Q: The target is the mobile domain of a PEP-utilising enzyme from Clostridia: MNCDGCKARKESEICKGRTAVLGCAEGKARVIMNSNEYAEVEEKEIIITPMTEPDSIGAIHKSAGVITDRGGVLCHAAIVCREIGKPCIVGTSNATKVLRNGDNIKICTKYGKVYKID
The starting minibinder is: QRREDRLRAARLLYRFILRNNRNDLSYDEFARKFDEEVIRPLREMGFDEDDVDDLERQVRYYRDYDDFVRMMRRIINYLLQ

Computed backbone of the complex, before any changes:
């Protein structure tokens, strides 16, 4: 899948991490800090969380993509997203601190970047 | 990470799962053996600290042992690529 439409409009890079799974995704941010919040994830939302857990697998399937604060290519999020084929950026350090629920965001995994869209 | 290190890491994980029955050990004993037999060697080989720390958390905080084993097998498969 080609991610050649990553930059089409004015965009602000808000955080950067390591690409775990290639793909482009666009959607509303859903910041998850506790495991009981995963049921609230809607289709096409992008999960933003410190790290994923076994309880998050259903939400990951529904999401358009996953962004984590912690982790590398062997972490839970990276391994699960690779198996499912879900675009994924890990190890951003601060995604949960700079994004809020409902923010319109775009991820470009080719560069490991997350952009906020107006 | 070098291919030799990835293959060695996969072997350590595989052997740990085969040699240690969760039912034979307390929760803390199982985690301690995992630390000694898997975590420490991975750190010595220079694997990414975030990844090793994540493995350390997984062995201590899993809720379902079968899911933990499935995740370890997924990691093994990734390492063998």
């Amino acid at each position: 899948m080609n991610c050649d439409g990553c930059k089409a409009r004015k965009e602000s890079e808000i955080c950067k991490g390591r690409t775990a799974v290639l793909g482009c995704a666009e959607g509303k941010a859903r910041v998850i800090m506790n495991s009981n919040e995963y049921a609230e994830v809607e289709e096409k939302e992008i999960i933003i969380t410190p790290m994923t857990e076994p309880d998050s697998i259903g939400a990951i399937h529904k999401s358009a993509g996953v962004i984590t604060d912690r982790g590398g290519v062997l972490c839970h999020a990276a391994i699960v997203c690779r198996e499912i084929g879900k675009p994924c950026i890990v190890g951003t350090s601060n995604a949960t601190k700079v994004l809020r629920n409902g923010d319109n965001i775009k991820i470009c995994t080719k560069y490991g970047k997350v952009y906020k869209i107006d | 990470q070098r291919r030799e290190d990835r293959l060695r890491a996969a072997r350590l994980l595989y052997r740990f799962i085969l040699r240690n029955n969760r039912n034979d050990l307390s929760y803390d004993e199982f985690a301690r053996k995992f630390d000694e037999e898997v975590i420490r060697p991975l750190r010595e080989m220079g694997f990414d600290e975030d990844d090793v720390d994540d493995l350390e958390r997984q062995v201590r905080y899993y809720r379902d042992y079968d899911d933990f084993v499935r995740m370890m097998r997924r990691i093994i498969n990734y390492l063998l690529q």
Where do they meet?

A: Binder helices 3 and 4 flank the target's G71–C75 loop. Helix 3 offers aspartates to its backbone and reaches target M51, while helix 4 lies against target L74, H76, I79, R82 and E83. The structures are modeled, so every binding effect here is a prediction, not a measurement.

Q: What do the binder substitutions E44R, Y61Q and N77R do?

A: Predicted affinity increases, and this mutant becomes the running best. None of the old residues has a steady contact. Now Q61 hydrogen-bonds to the backbone of target T52 and R77 forms a salt bridge with target E83, while R44 stays free. Either new contact could help.

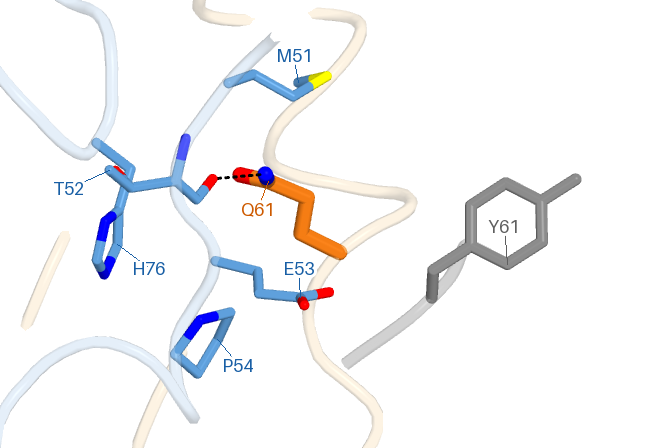
Y61Q near target T52 and P54, with the old side chain gray, the new one orange and target residues blue. The close-ups each come from a single predicted structure, whose polar contacts are dashed; the text counts only contacts that most of the models share.

Q: What about D51T, Q58D and L79V on that background?

A: The mutant is predicted to bind far worse, with no reliable pose. In the running best, D51 and L79 rest on target L74, and Q58 hydrogen-bonds to its backbone. Disturbing all of them together may unseat the loop.

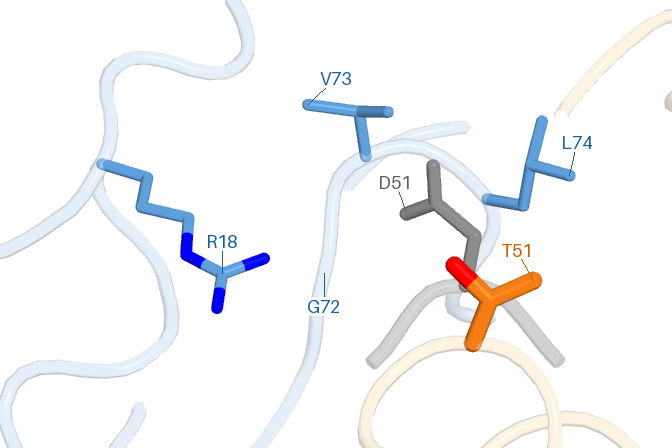
D51T beside target G72, V73 and L74.

Q: And R74H with R77K?

A: The predicted effect is strongly negative, and the binder's placement becomes uncertain. Both arginines pair with target E83, and R74 also touches target I79. Histidine is mostly neutral and lysine has fewer hydrogen-bond donors, so the pairing may weaken.

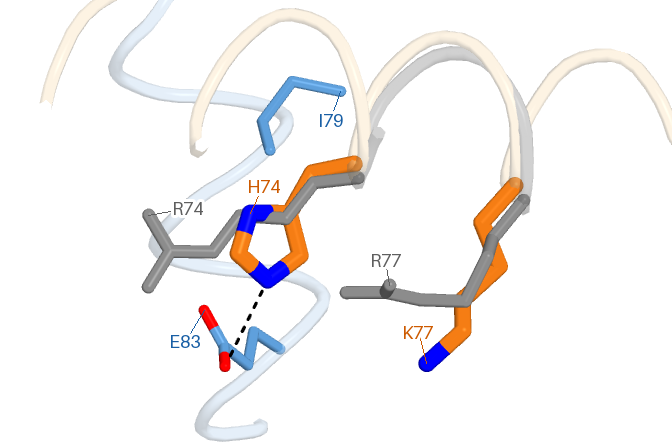
R74H and R77K near target I79 and E83.

Q: How does Y78H fare?

A: It underperforms badly in silico, with no dependable complex. Y78, on helix 4, covers target V73, L74, I79 and R82. A smaller, more polar ring probably cannot fill that largely nonpolar patch.

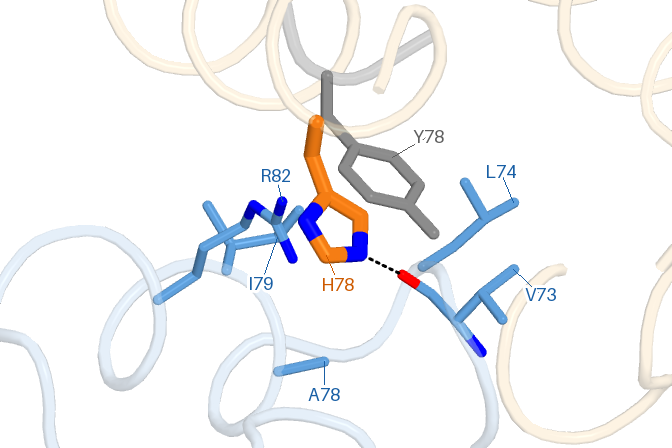
Y78H among target V73, L74, I79 and R82.

Q: What happens with D24G and Q58I?

A: Predicted affinity is essentially unchanged, so neither is kept. Loop position 24 has no steady contact either way. I58 gives up the hydrogen bond to target L74's backbone and only grazes the site, but binder Y62 gains packing and a hydrogen bond with target H76, perhaps compensating.

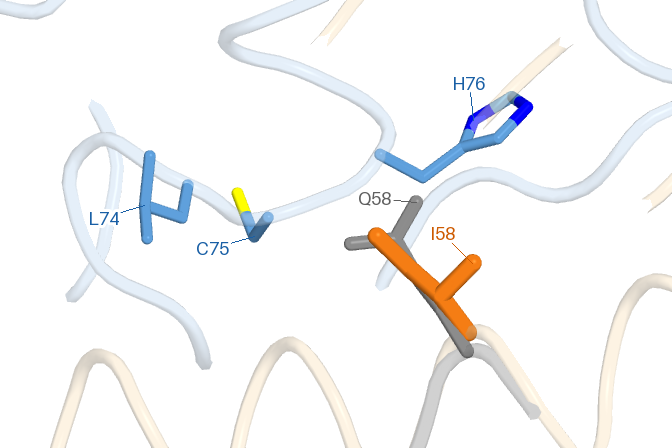
Q58I beside target L74, C75 and H76.

Q: What does D50Y do?

A: It is predicted to bind worse. D50, on helix 3, only brushes target R18, whereas tyrosine lies against target G71. Binder F47 and D51 gain loop contacts, but D54 loses its packing on target G71 and L74 and its hydrogen bond to G72. The exchange appears unfavorable.

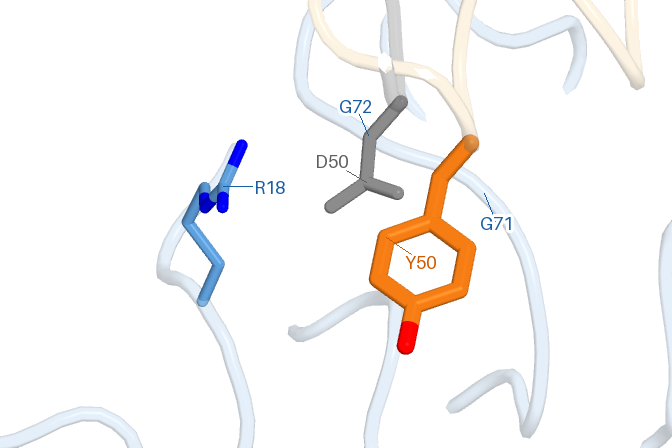
D50Y near target R18, G71 and G72.

Q: And L79D?

A: Predicted affinity decreases sharply, and no convincing pose emerges. Binder L79 makes a hydrophobic contact with target L74, and a carboxylate there would probably lose water without finding a partner.

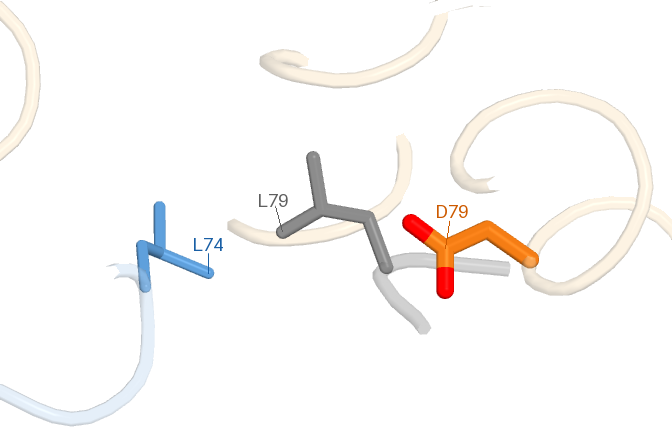
L79D beside target L74, with the mutant laid onto the earlier design's pose.

Q: What about M71L?

A: The predicted effect is heavily negative, leaving the pose unresolved. M71, on helix 4, lies across target H76 and I79. Leucine is also hydrophobic, but shorter and branched, so reach or shape may be the problem.

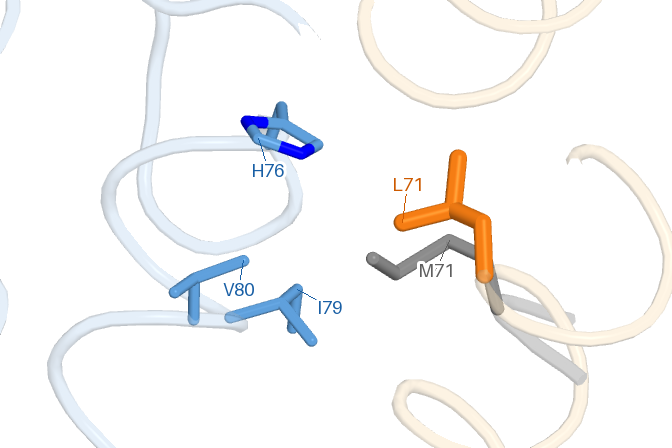
M71L near target H76, I79 and V80.

Q: How do D48E, Y62I and Y78W fare together?

A: They are predicted to bind much worse, without a trustworthy pose. D48 has no steady contact, Y62 rests on target P54, and Y78 covers the patch around target L74. Tryptophan may be too bulky, but the loss of Y62's ring could also matter.

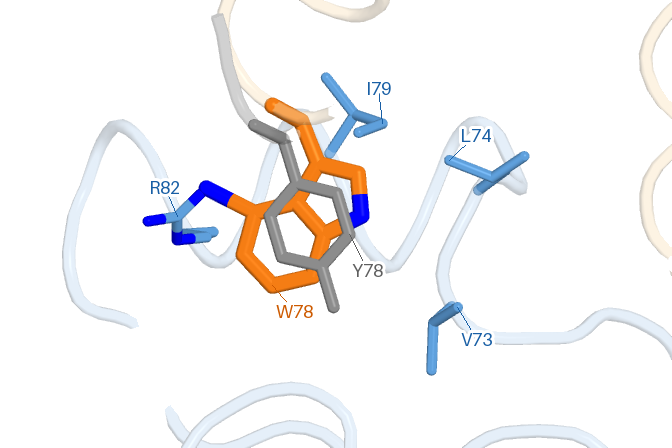
Y78W among target V73, L74, I79 and R82.

Q: And D50M with I75F?

A: This mutant underperforms severely in silico and has no clear placement. D50 is marginal to the interface, while I75, on helix 4, sits against target L74 and I79. Phenylalanine might crowd them, though its effect cannot be separated from methionine's.

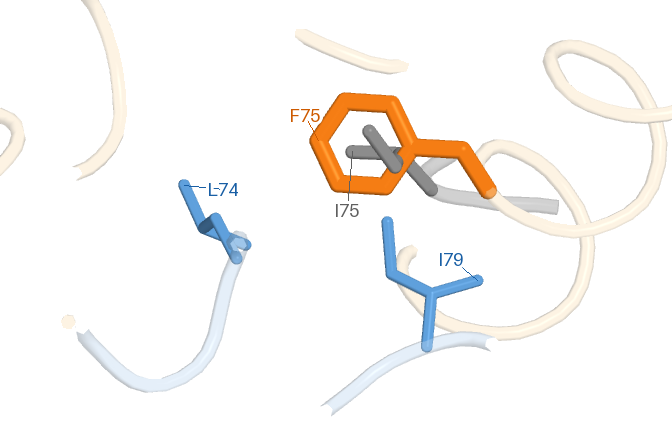
I75F beside target L74 and I79.

Q: What do D51T and Q61F do?

A: Predicted affinity decreases. T51 touches target L74 as aspartate does, so threonine here need not abolish the pose. F61 trades the hydrogen bond to target T52's backbone for packing on target M51 and E53.

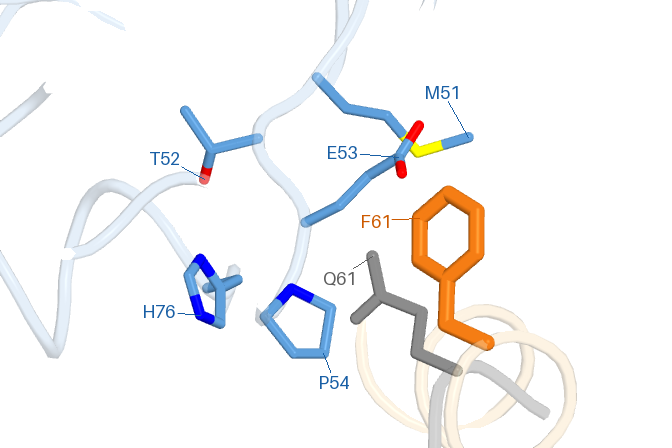
Q61F near target M51, T52 and E53.

Q: What about D51Q with D54L?

A: The pair is predicted to bind far worse, with no reliable pose. D51 touches target L74, and D54 hydrogen-bonds to the backbone of target G72, L74 and C75. Leucine's side chain cannot accept hydrogen bonds, a likely cost, although D51Q may contribute.

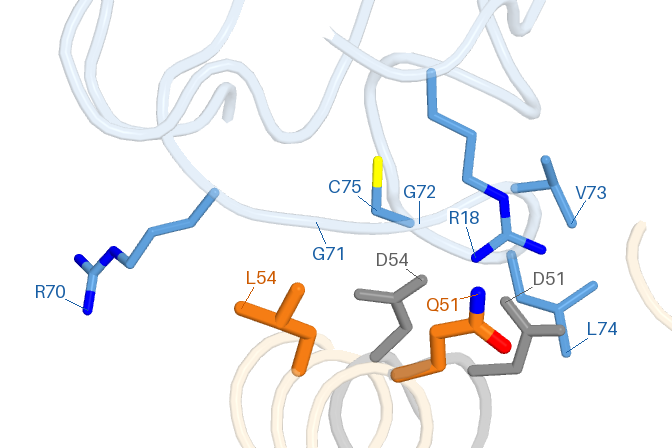
D54L and D51Q along the target's G71–C75 loop, with the mutant laid onto the earlier design's pose.

Q: And Q61F alone?

A: Its predicted effect is negative. The ring meets target M51 and P54, but the hydrogen bond to target T52 disappears. Packing apparently does not repay that loss, which could also account for the result with D51T.

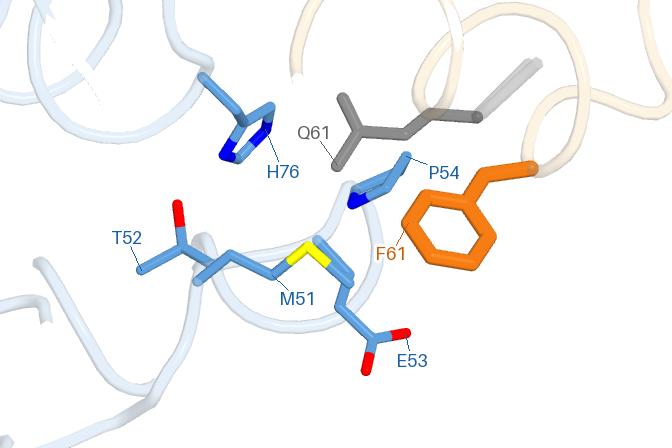
Q61F near target M51, T52 and P54.

Q: How do L7R and R57Q fare?

A: The mutant outperforms the running best in silico and replaces it. Position 7, on helix 1, has no steady contact. R57 rests on target M51 but puts a positive charge near target R70. Glutamine keeps the packing without that charge, plausibly relieving repulsion.

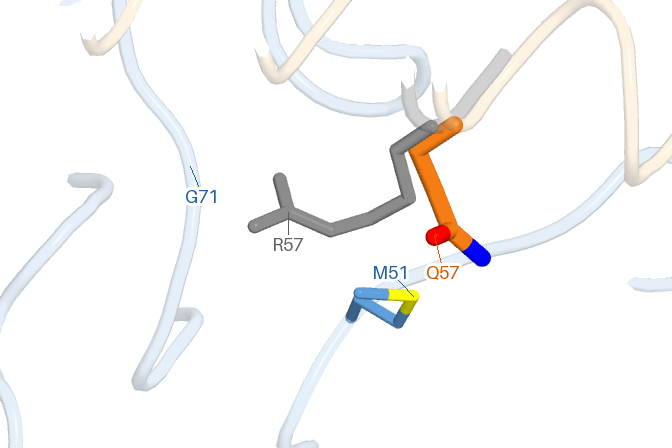
R57Q near target M51 and G71.

Q: What does R74A do?

A: It is predicted to bind better and is carried forward. By now R74 lies against target I79 and E83 without a steady salt bridge, and alanine touches only E83. Binder Q58 gains packing on target C75 and Y62 on target H76, while I75 leaves target L74. The smaller residue may let the binder settle differently.

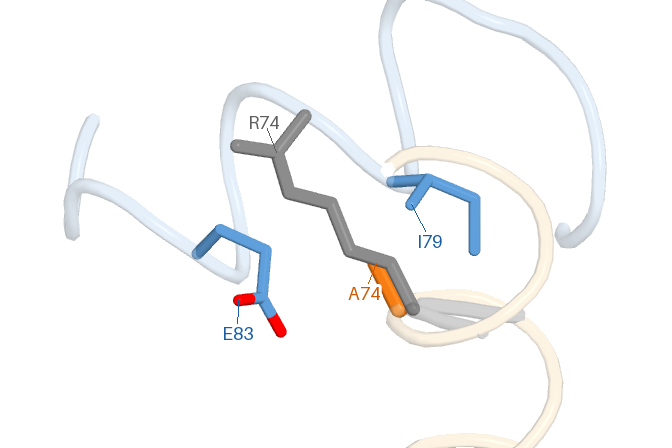
R74A beside target I79 and E83.

Q: And Q58N with A74K?

A: Predicted affinity decreases. N58 hydrogen-bonds to the backbone of target L74 and H76 but lacks glutamine's packing on C75 and H76. K74 reaches target I79 and E83 without a salt bridge. Binder Y78 loses target I79, and Q61 loses target E53 and P54, suggesting a looser fit.

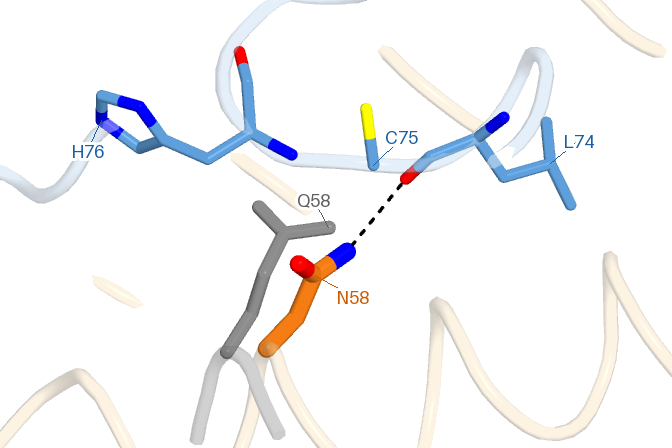
Q58N beside target L74, C75 and H76.

Q: What about L55M, I75F and L79R?

A: The predicted effect is strongly negative. F75 adds target L74 to its contact with I79, but M55 and R79 lose the leucines' contacts with L74. Binder D54 also loses hydrogen bonds to the loop. New salt bridges from binder D48 and D50 to target R18 apparently cannot compensate.

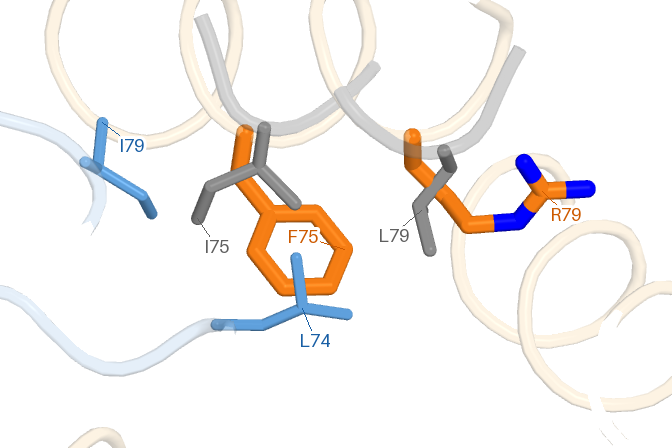
I75F and L79R near target L74 and I79.

Q: How do D50E and M71F fare?

A: This mutant is predicted to bind better and becomes the running best. D50 has no steady contact, but the longer E50 hydrogen-bonds to target G71's backbone. F71 covers target H76 and I79, as methionine does, with a broader face. Binder D51 gains a hydrogen bond to target G72 as D54 loses some of its own to the loop. Either substitution could be responsible.

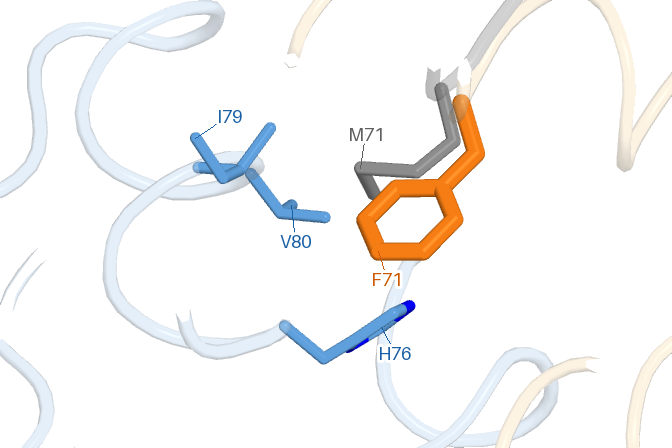
M71F near target H76, I79 and V80.

Q: And D48S, Q57E and I75V?

A: The predicted effect is roughly neutral, so the running best stands. S48 gives up faint contacts with target R18 and G72, E57 only skims target M51, and V75 still touches target I79. Binder E50 swaps its hydrogen bond to target G71 for a salt bridge with R18. Gains and losses seem to cancel.

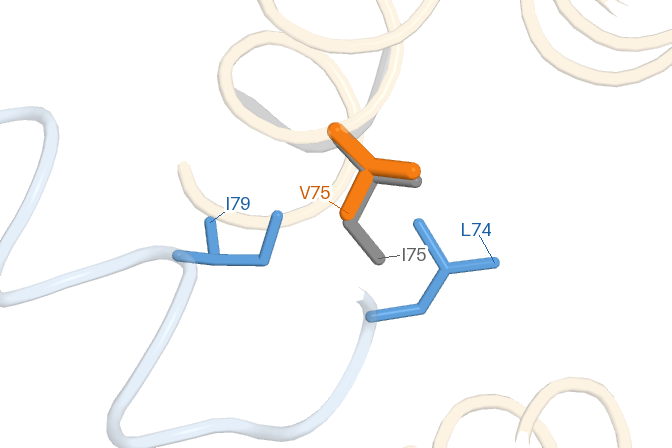
I75V beside target L74 and I79.

Q: Which design is best overall?

A: The one carrying L7R, E44R, D50E, R57Q, Y61Q, M71F, R74A and N77R: QRREDRRRAARLLYRFILRNNRNDLSYDEFARKFDEEVIRPLRRMGFDEEDVDDLEQQVRQYRDYDDFVRFMRAIIRYLLQ
It is predicted to bind far better than the starting design, with a confidently modeled interface.

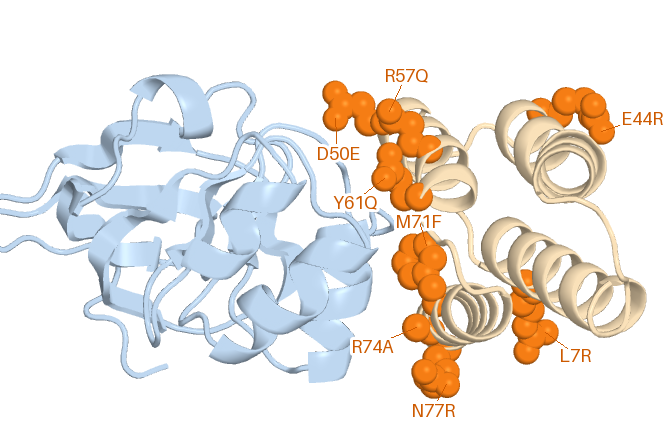
The final complex, with the target pale blue, the binder pale orange and side chains that differ from the start as orange spheres.

Q: What does this target want from a binder?

A: The predictions favor acidic side chains at binder positions 50, 51 and 54, hydrogen-bonding to the target backbone from G71 to H76. They also favor nonpolar cover for target L74 and I79, supplied by binder F47, I75, Y78 and L79, with phenylalanine or methionine at 71 spanning target H76 and I79.

Around that core, they favor glutamines at binder positions 57, 58 and 61 along target M51 to P54, Y62 against target H76, a small residue at 74, and R77 paired with target E83. Several of these preferences rest on combined substitutions and are less certain.

In the binder, the predictions argue against charge at 79, histidine at 78, leucine at 71 and aromatic rings at 50 or 61. Positive charge near target R70 is probably best avoided too, as is trading the grip on the loop for salt bridges to target R18.